# Interface substitutions in an antibody Fv designed against HPr

Target, the phosphocarrier protein HPr from Pseudomonadota: MNKHKASVLMRHEVGLHARPSVKLTKLAKAFESKIDLGLSPDGPWVDAKSIVKVMATKAPKDSTIYFRAEGKDAKAALDALVMLVDGDFQDGP

Starting Fv: VH: QVQLVQSGAEVKKPGASVKVSCKASGYTFTGPVMNWVRQAPRQGLEWMGMIAGRRDITRYAQKFKDRVTMTRDTSTSTVYMELSSLRSEDTAVYYCARAFNYLLFSAFVYWGQGTLVTVSS VL: DIVMTQTPLSLSVTPGQPASISCRSSESLLKAFGKNSLYWYLHKPGQPPQLLIYLVSNRYSGVPDRFSGSGSGTDFTLKISRVEAEDVGVYYCMQASLFSATFGGGTKVEIK

The site combines hydrophobic helix residues of HPr (Leu27, Phe31, Ala80, Val82, Met83), the acidic Asp79 and Asp86, and a tail ending in Asp91, Gly92 and Pro93. Binder residues are marked VH or VL, and all others belong to HPr. Numbering is sequential along each chain and follows no antibody scheme.

Nothing here is measured; every structure and outcome is a computed prediction. Each variant is built on the running best, initially the starting Fv, and its substitutions are kept only if it improves on that design.

## 1. VH Arg55, Arg59 and Tyr102

The variant has tryptophan in place of VH Arg55, leucine in place of VH Arg59 and isoleucine in place of VH Tyr102. The first arginine hydrogen-bonds to the Ser7 backbone and touches Val82, the second pairs with Asp79, and the tyrosine meets Asp91.

If these substitutions are engineered in, HPr is predicted to find the Fv a looser partner. No reliable pose emerges, though losing the Asp79 salt bridge is a plausible cost.

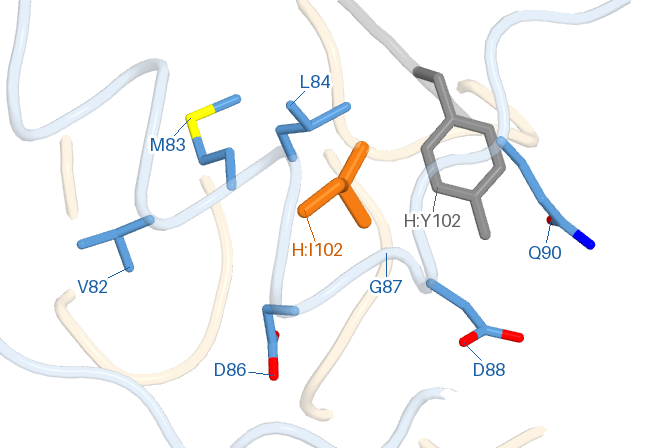
Isoleucine (orange) in place of VH Tyr102 (gray), with HPr residues including Met83, Gly87 and Gln90 in blue. Each close-up shows one of several predicted models, with close polar atoms joined by dashes; the text follows the consensus of the predictions, so the two can differ.

## 2. VH Phe100 and Leu104

Leucine goes in place of VH Phe100, which lies against Gly92 and Pro93, and threonine in place of VH Leu104, which touches Asp91.

If tested, this pair is expected to come out behind the running best. Its contacts are uncertain, but two smaller side chains together may support the tail less well.

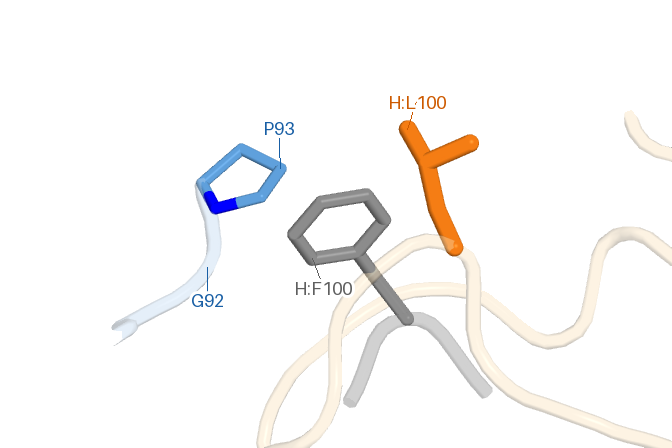
Leucine in place of VH Phe100, with HPr Gly92 and Pro93.

## 3. VH Ile57, Tyr102 and Leu104

Valine goes in place of VH Ile57, asparagine in place of VH Tyr102 and arginine in place of VH Leu104. The isoleucine rests on Asp79 and Met83, the other two on Asp91.

Following these substitutions, the modelled complex is far less stable. The Fv cannot be placed confidently, and reduced nonpolar surface is only a possible cause.

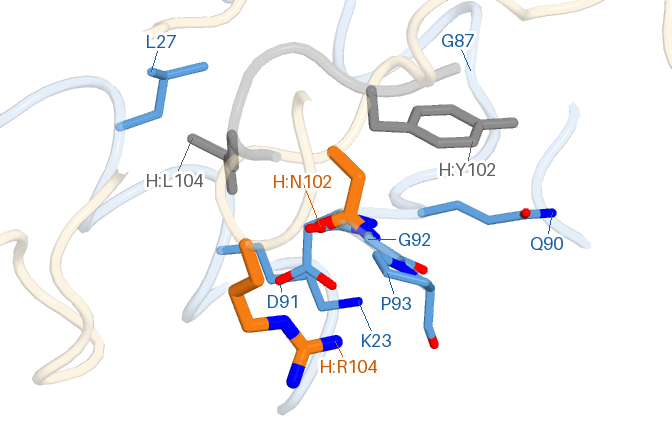
Asparagine in place of VH Tyr102 and arginine in place of VH Leu104, overlaid on the earlier pose with HPr Leu27, Gly87 and Asp91.

## 4. VH Leu103 and Phe105, VL Ala32

This variant has phenylalanine in place of VH Leu103, alanine in place of VH Phe105 and leucine in place of VL Ala32. The original residues respectively contact Ala80 and Met83, Asp91 and Gly92, and Ala30.

What the combination produces is essentially unaltered predicted binding, so it is not kept. VH Phe103 reaches Leu27 and Leu84, VH Ala105 makes no lasting contact, and VL Leu32 grazes Ala30. Gains on the helices may offset losses at the tail.

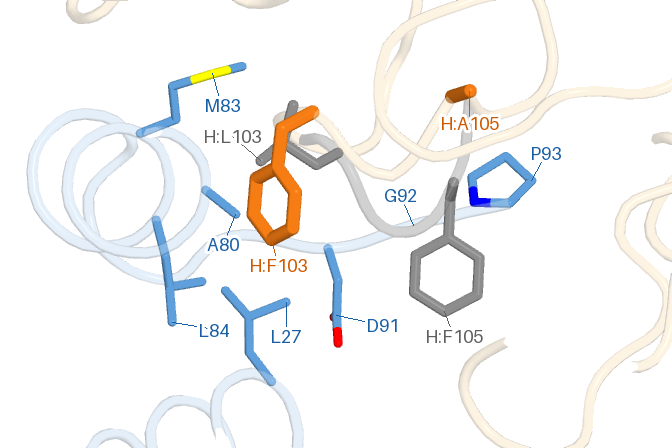
Phenylalanine in place of VH Leu103 and alanine in place of VH Phe105, with HPr Leu27, Leu84 and Asp91.

## 5. VH Phe100 and Tyr102, VL Tyr54

Aspartate goes in place of VH Phe100, valine in place of VH Tyr102 and phenylalanine in place of VL Tyr54. The original rings together line the tail from Asp91 to Pro93.

As long as all three are included, the Fv is expected to underperform the running best by a wide margin. The geometry is unresolved, but a new carboxylate near Asp91 could be repelled.

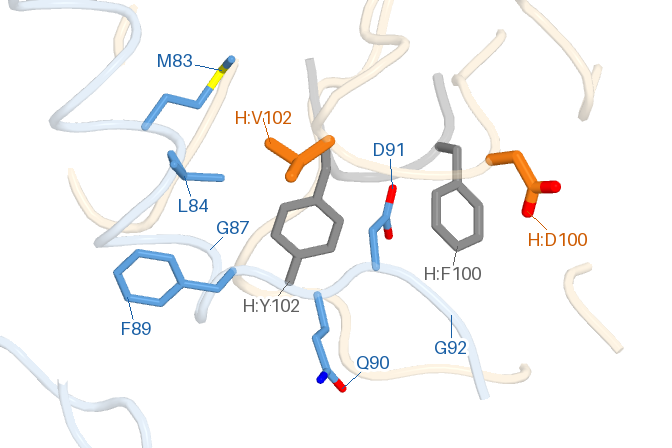
Valine in place of VH Tyr102 and aspartate in place of VH Phe100, with HPr Gly87, Gln90 and Asp91.

## 6. VH Ile57, VL Leu98

Asparagine goes in place of VH Ile57, which contacts Asp79 and Met83, and tryptophan in place of VL Leu98, which sits against Leu27 and Phe31.

Predicted engagement of HPr wanes sharply, leaving no dependable pose. A polar amide may suit Met83 poorly, or the indole may crowd Leu27 and Phe31.

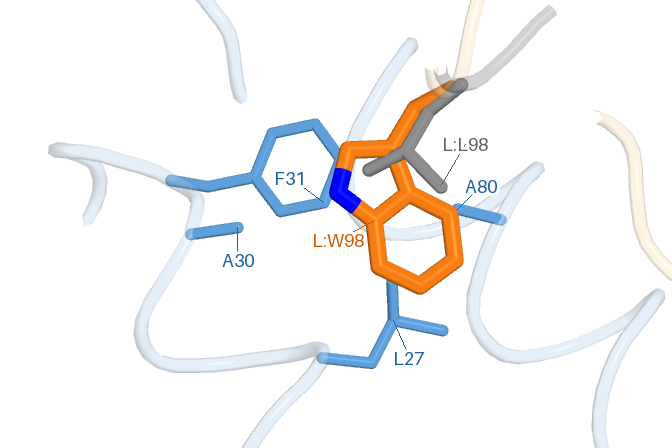
Tryptophan in place of VL Leu98, overlaid on the earlier pose with HPr Leu27, Ala30, Phe31 and Ala80.

## 7. VH Arg54 and Tyr102

Aspartate goes in place of VH Arg54, which pairs with Asp86 while lying against the like-charged Arg11. Histidine goes in place of VH Tyr102, a neighbor of Asp91.

With both engineered in, HPr is predicted to find the Fv a looser partner. The new contacts are unknown, but repulsion from Asp86 may outweigh any attraction to Arg11.

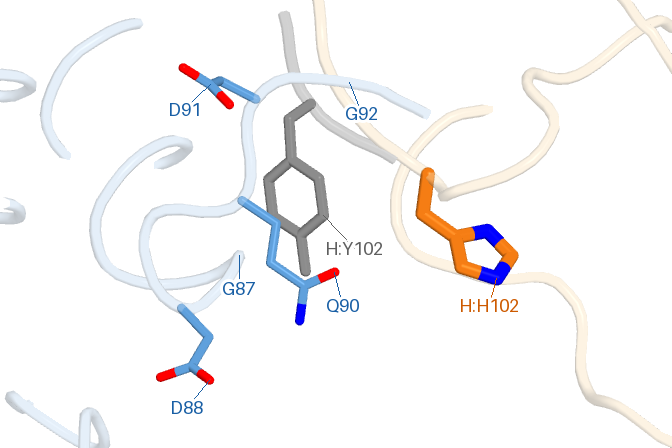
Histidine in place of VH Tyr102, overlaid on the earlier pose with HPr Gly87, Gln90 and Asp91.

## 8. VH Leu103, VL Ala32 and Phe99

The variant has tyrosine in place of VH Leu103, leucine in place of VL Ala32 and isoleucine in place of VL Phe99. The alanine touches Ala30; the other two share Ala80 and Met83, with VL Phe99 also meeting Asp79.

If tested, this variant is expected to come out ahead, and it becomes the running best. The pose shifts: VH Tyr103 spans Met83, Leu84, Gln90 and Asp91, VL Leu32 reaches Leu27, and VL Ile99 only brushes Ala76. VH Ala107 gains a backbone hydrogen bond with Pro93, while VH Arg55 leaves Val82. Bridging helix and tail may help, though no single substitution can be credited.

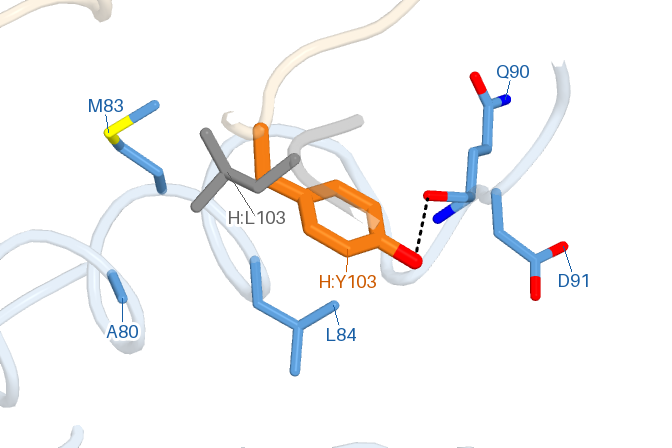
Tyrosine in place of VH Leu103, with HPr Met83, Leu84, Gln90 and Asp91.

## 9. VH Arg59, VL Tyr39

Glycine goes in place of VH Arg59, which touches Ala76 and pairs with Asp79. Phenylalanine goes in place of VL Tyr39, which hydrogen-bonds to the Pro93 backbone.

Following these substitutions, the computed complex is less stable, and its arrangement is uncertain. Each removes a polar bonding group, so either could be responsible.

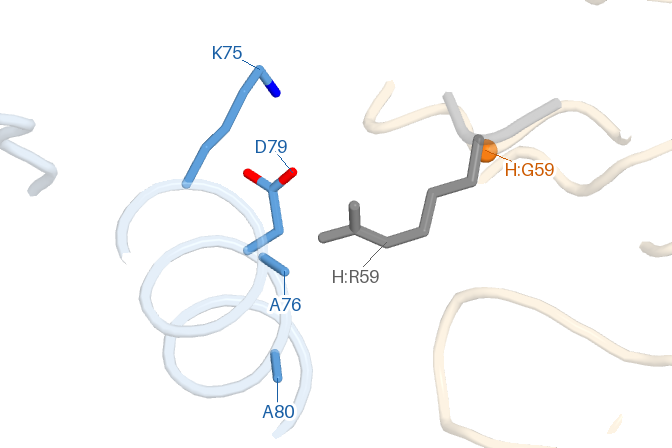
Glycine in place of VH Arg59, with HPr Lys75, Ala76 and Asp79.

## 10. VH Ile57, Tyr102 and Tyr103

Arginine goes in place of VH Ile57, asparagine in place of VH Tyr102 and leucine in place of VH Tyr103. The isoleucine covers Asp79, Val82 and Met83, the first tyrosine meets Gly87, and the second links helix and tail.

What this produces is far weaker predicted binding, without a trustworthy pose. Placing a charge against hydrophobic residues and removing two rings may both contribute.

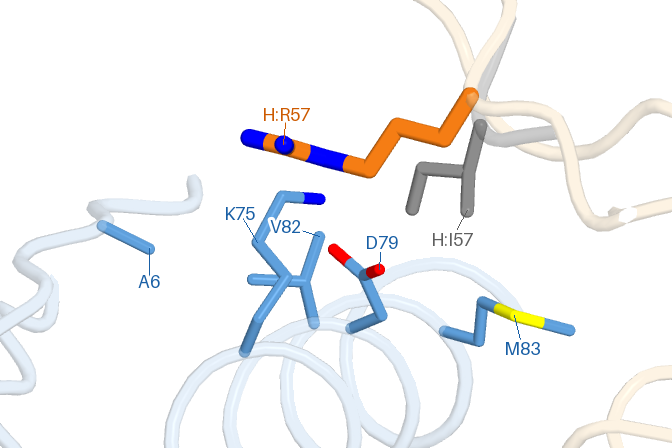
Arginine in place of VH Ile57, overlaid on the earlier pose with HPr Asp79, Val82 and Met83.

## 11. VH Arg54 and Ser106, VL Tyr54

This variant has methionine in place of VH Arg54, phenylalanine in place of VH Ser106 and isoleucine in place of VL Tyr54. The arginine pairs with Asp86, while the serine skims Pro93 and the tyrosine rests on it.

As long as these are included, the Fv is expected to fall far short of the running best. No clear pose is available, but the lost salt bridge and a reshaped surface around Pro93 are candidate causes.

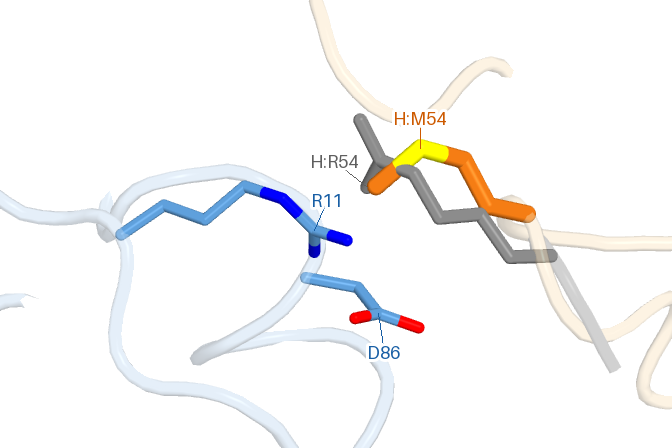
Methionine in place of VH Arg54, with HPr Arg11 and Asp86.

## 12. VH Ile57, Asn101 and Ala107

Arginine goes in place of VH Ile57, serine in place of VH Asn101 and phenylalanine in place of VH Ala107. The isoleucine covers Asp79, Val82 and Met83, the asparagine touches Asp91, and the alanine's backbone hydrogen-bonds to Pro93.

Modelled engagement of HPr drops steeply, and the contacts cannot be assigned. Arginine at VH position 57 again accompanies a large loss, although crowding at Pro93 could also explain this one.

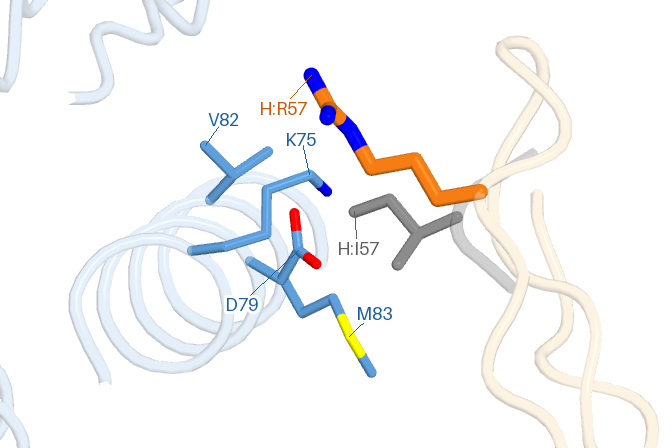
Arginine in place of VH Ile57, superimposed on the earlier pose with HPr Lys75, Asp79 and Met83.

## 13. VH Gly53 and Arg55

Isoleucine goes in place of VH Gly53, which grazes Asp86, and histidine in place of VH Arg55, which hydrogen-bonds to the Ser7 backbone.

If both are engineered in, HPr is predicted to find the Fv a tighter partner, making this the running best. VH His55 settles against Val8, Val82 and Asp86, whereas VH Ile53 has no persistent contact. VL Lys35 reaches Asp91, but the backbone hydrogen bonds from VH Arg54 and VH Ala107 disappear. The histidine's packing may account for the gain, though an effect of isoleucine on loop shape cannot be excluded.

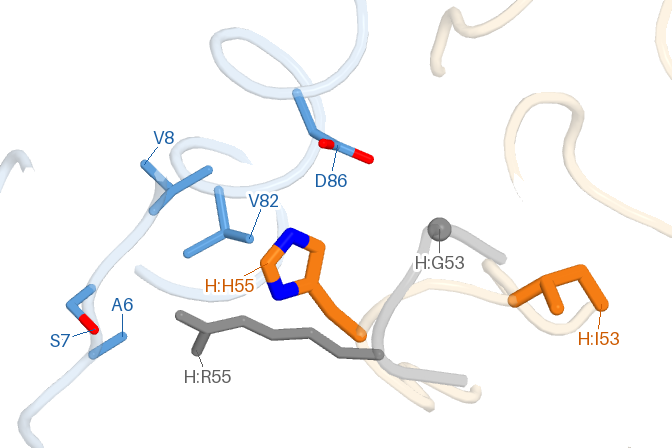
Histidine in place of VH Arg55 and isoleucine in place of VH Gly53, with HPr Val8, Val82 and Asp86.

## 14. VH Phe100 and Tyr103

Leucine goes in place of VH Phe100, which touches Pro93, and phenylalanine in place of VH Tyr103, which now lies along Gln90, Asp91 and Gly92.

If tested, the pair is expected to come out about level with the running best, which stays. VH Leu100 loses steady contact, and VH Phe103 turns to Leu27, Met83 and Leu84. Without its hydroxyl, the ring seems to prefer the hydrophobic helices, as in variant 4.

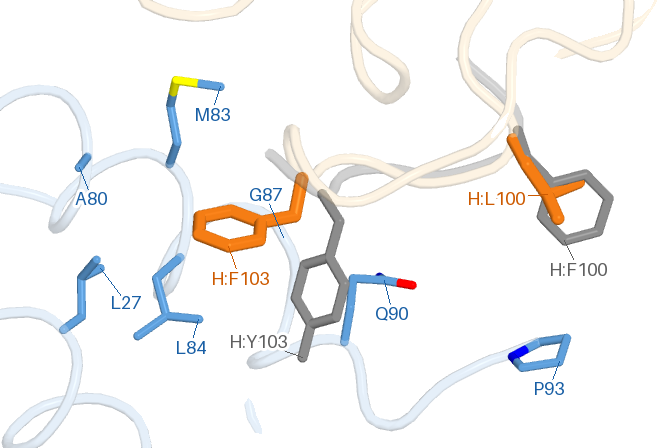
Phenylalanine in place of VH Tyr103 and leucine in place of VH Phe100, with HPr Leu27, Met83, Leu84 and Pro93.

## 15. VH Val33, Asn101 and Ser106

The variant has tryptophan in place of VH Val33, glutamate in place of VH Asn101 and leucine in place of VH Ser106. The valine brushes Met83 and the serine Pro93, while the asparagine now has no stable contact.

Following these substitutions, the modelled complex is much less stable. VH Trp33 meets Met83 as VH Met50 loses it, VH Glu101 skims Gly87 and Gln90, and VH Leu106 finds no steady partner. The indole may displace useful packing, and the glutamate adds negative charge near an acidic stretch.

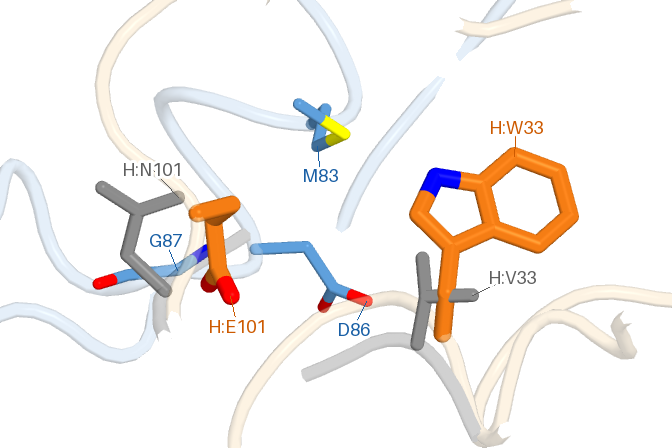
Glutamate in place of VH Asn101 and tryptophan in place of VH Val33, with HPr Met83, Asp86 and Gly87 and the earlier Fv overlaid on the new pose.

## 16. VH His55, VL Ile99

Methionine goes in place of VH His55, which contacts Val8, Val82 and Asp86, and phenylalanine in place of VL Ile99, which has no consistent contact.

What the pair produces is tighter predicted binding, and both are kept. VH Met55 retains the histidine's partners, and the restored VL Phe99 covers Ala76, Asp79, Ala80 and Met83. Hydrogen bonds form from VH Tyr103 to Gln90 and from VL Lys35 to the Gly92 backbone. Fuller hydrophobic coverage probably helps, though the two contributions are not separated.

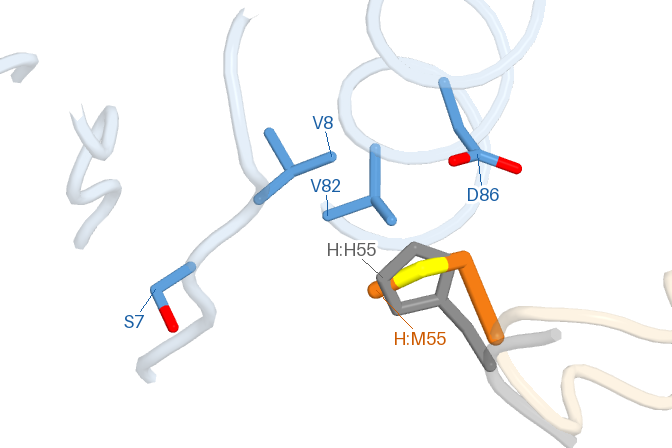
Methionine in place of VH His55, with HPr Val8, Val82 and Asp86.

## The resulting design and what HPr favors

Variant 16 is the overall best, with predicted binding far better than the starting Fv and a confidently modelled interface. It differs from the start by VH Ile53, VH Met55, VH Tyr103 and VL Leu32.

Its sequence: VH: QVQLVQSGAEVKKPGASVKVSCKASGYTFTGPVMNWVRQAPRQGLEWMGMIAIRMDITRYAQKFKDRVTMTRDTSTSTVYMELSSLRSEDTAVYYCARAFNYYLFSAFVYWGQGTLVTVSS VL: DIVMTQTPLSLSVTPGQPASISCRSSESLLKLFGKNSLYWYLHKPGQPPQLLIYLVSNRYSGVPDRFSGSGSGTDFTLKISRVEAEDVGVYYCMQASLFSATFGGGTKVEIK

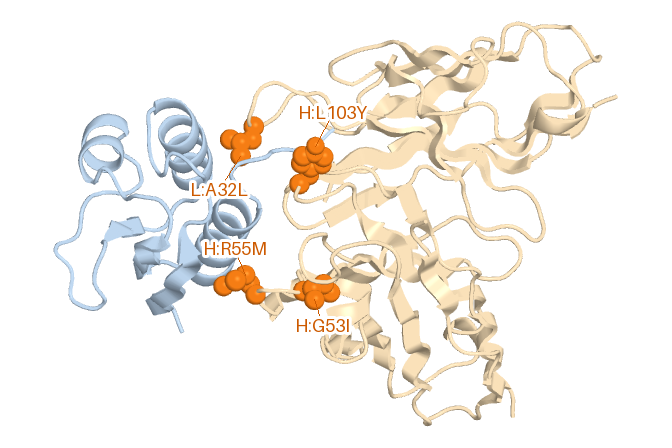
The whole complex, with HPr pale blue, the Fv pale orange and side chains that differ from the start as orange spheres.

The predictions favor hydrophobic coverage of the helices: VH Met50, VH Ile57 and VL Phe99 around Met83, and leucines at VH 104, VL 32 and VL 98 against Leu27. A medium-sized, uncharged side chain at VH 55 suits Val8 and Val82. Beside this core, they favor arginines at VH 54 and VH 59, paired with Asp86 and Asp79.

Along the tail, they favor VL Lys35 at Asp91, tyrosines at VL 39 and VL 54 against Pro93, and tyrosine at VH 103, where phenylalanine appears tolerated by turning toward the helices.

Because substitutions always come in groups, individual penalties remain inferences. The predictions argue against polar or charged residues at VH 57, acidic residues at VH 100 or VH 101, removal of either arginine salt bridge, and replacement of VH Tyr102. They also disfavor added bulk at VH 33, VH 106, VH 107 and VL 98.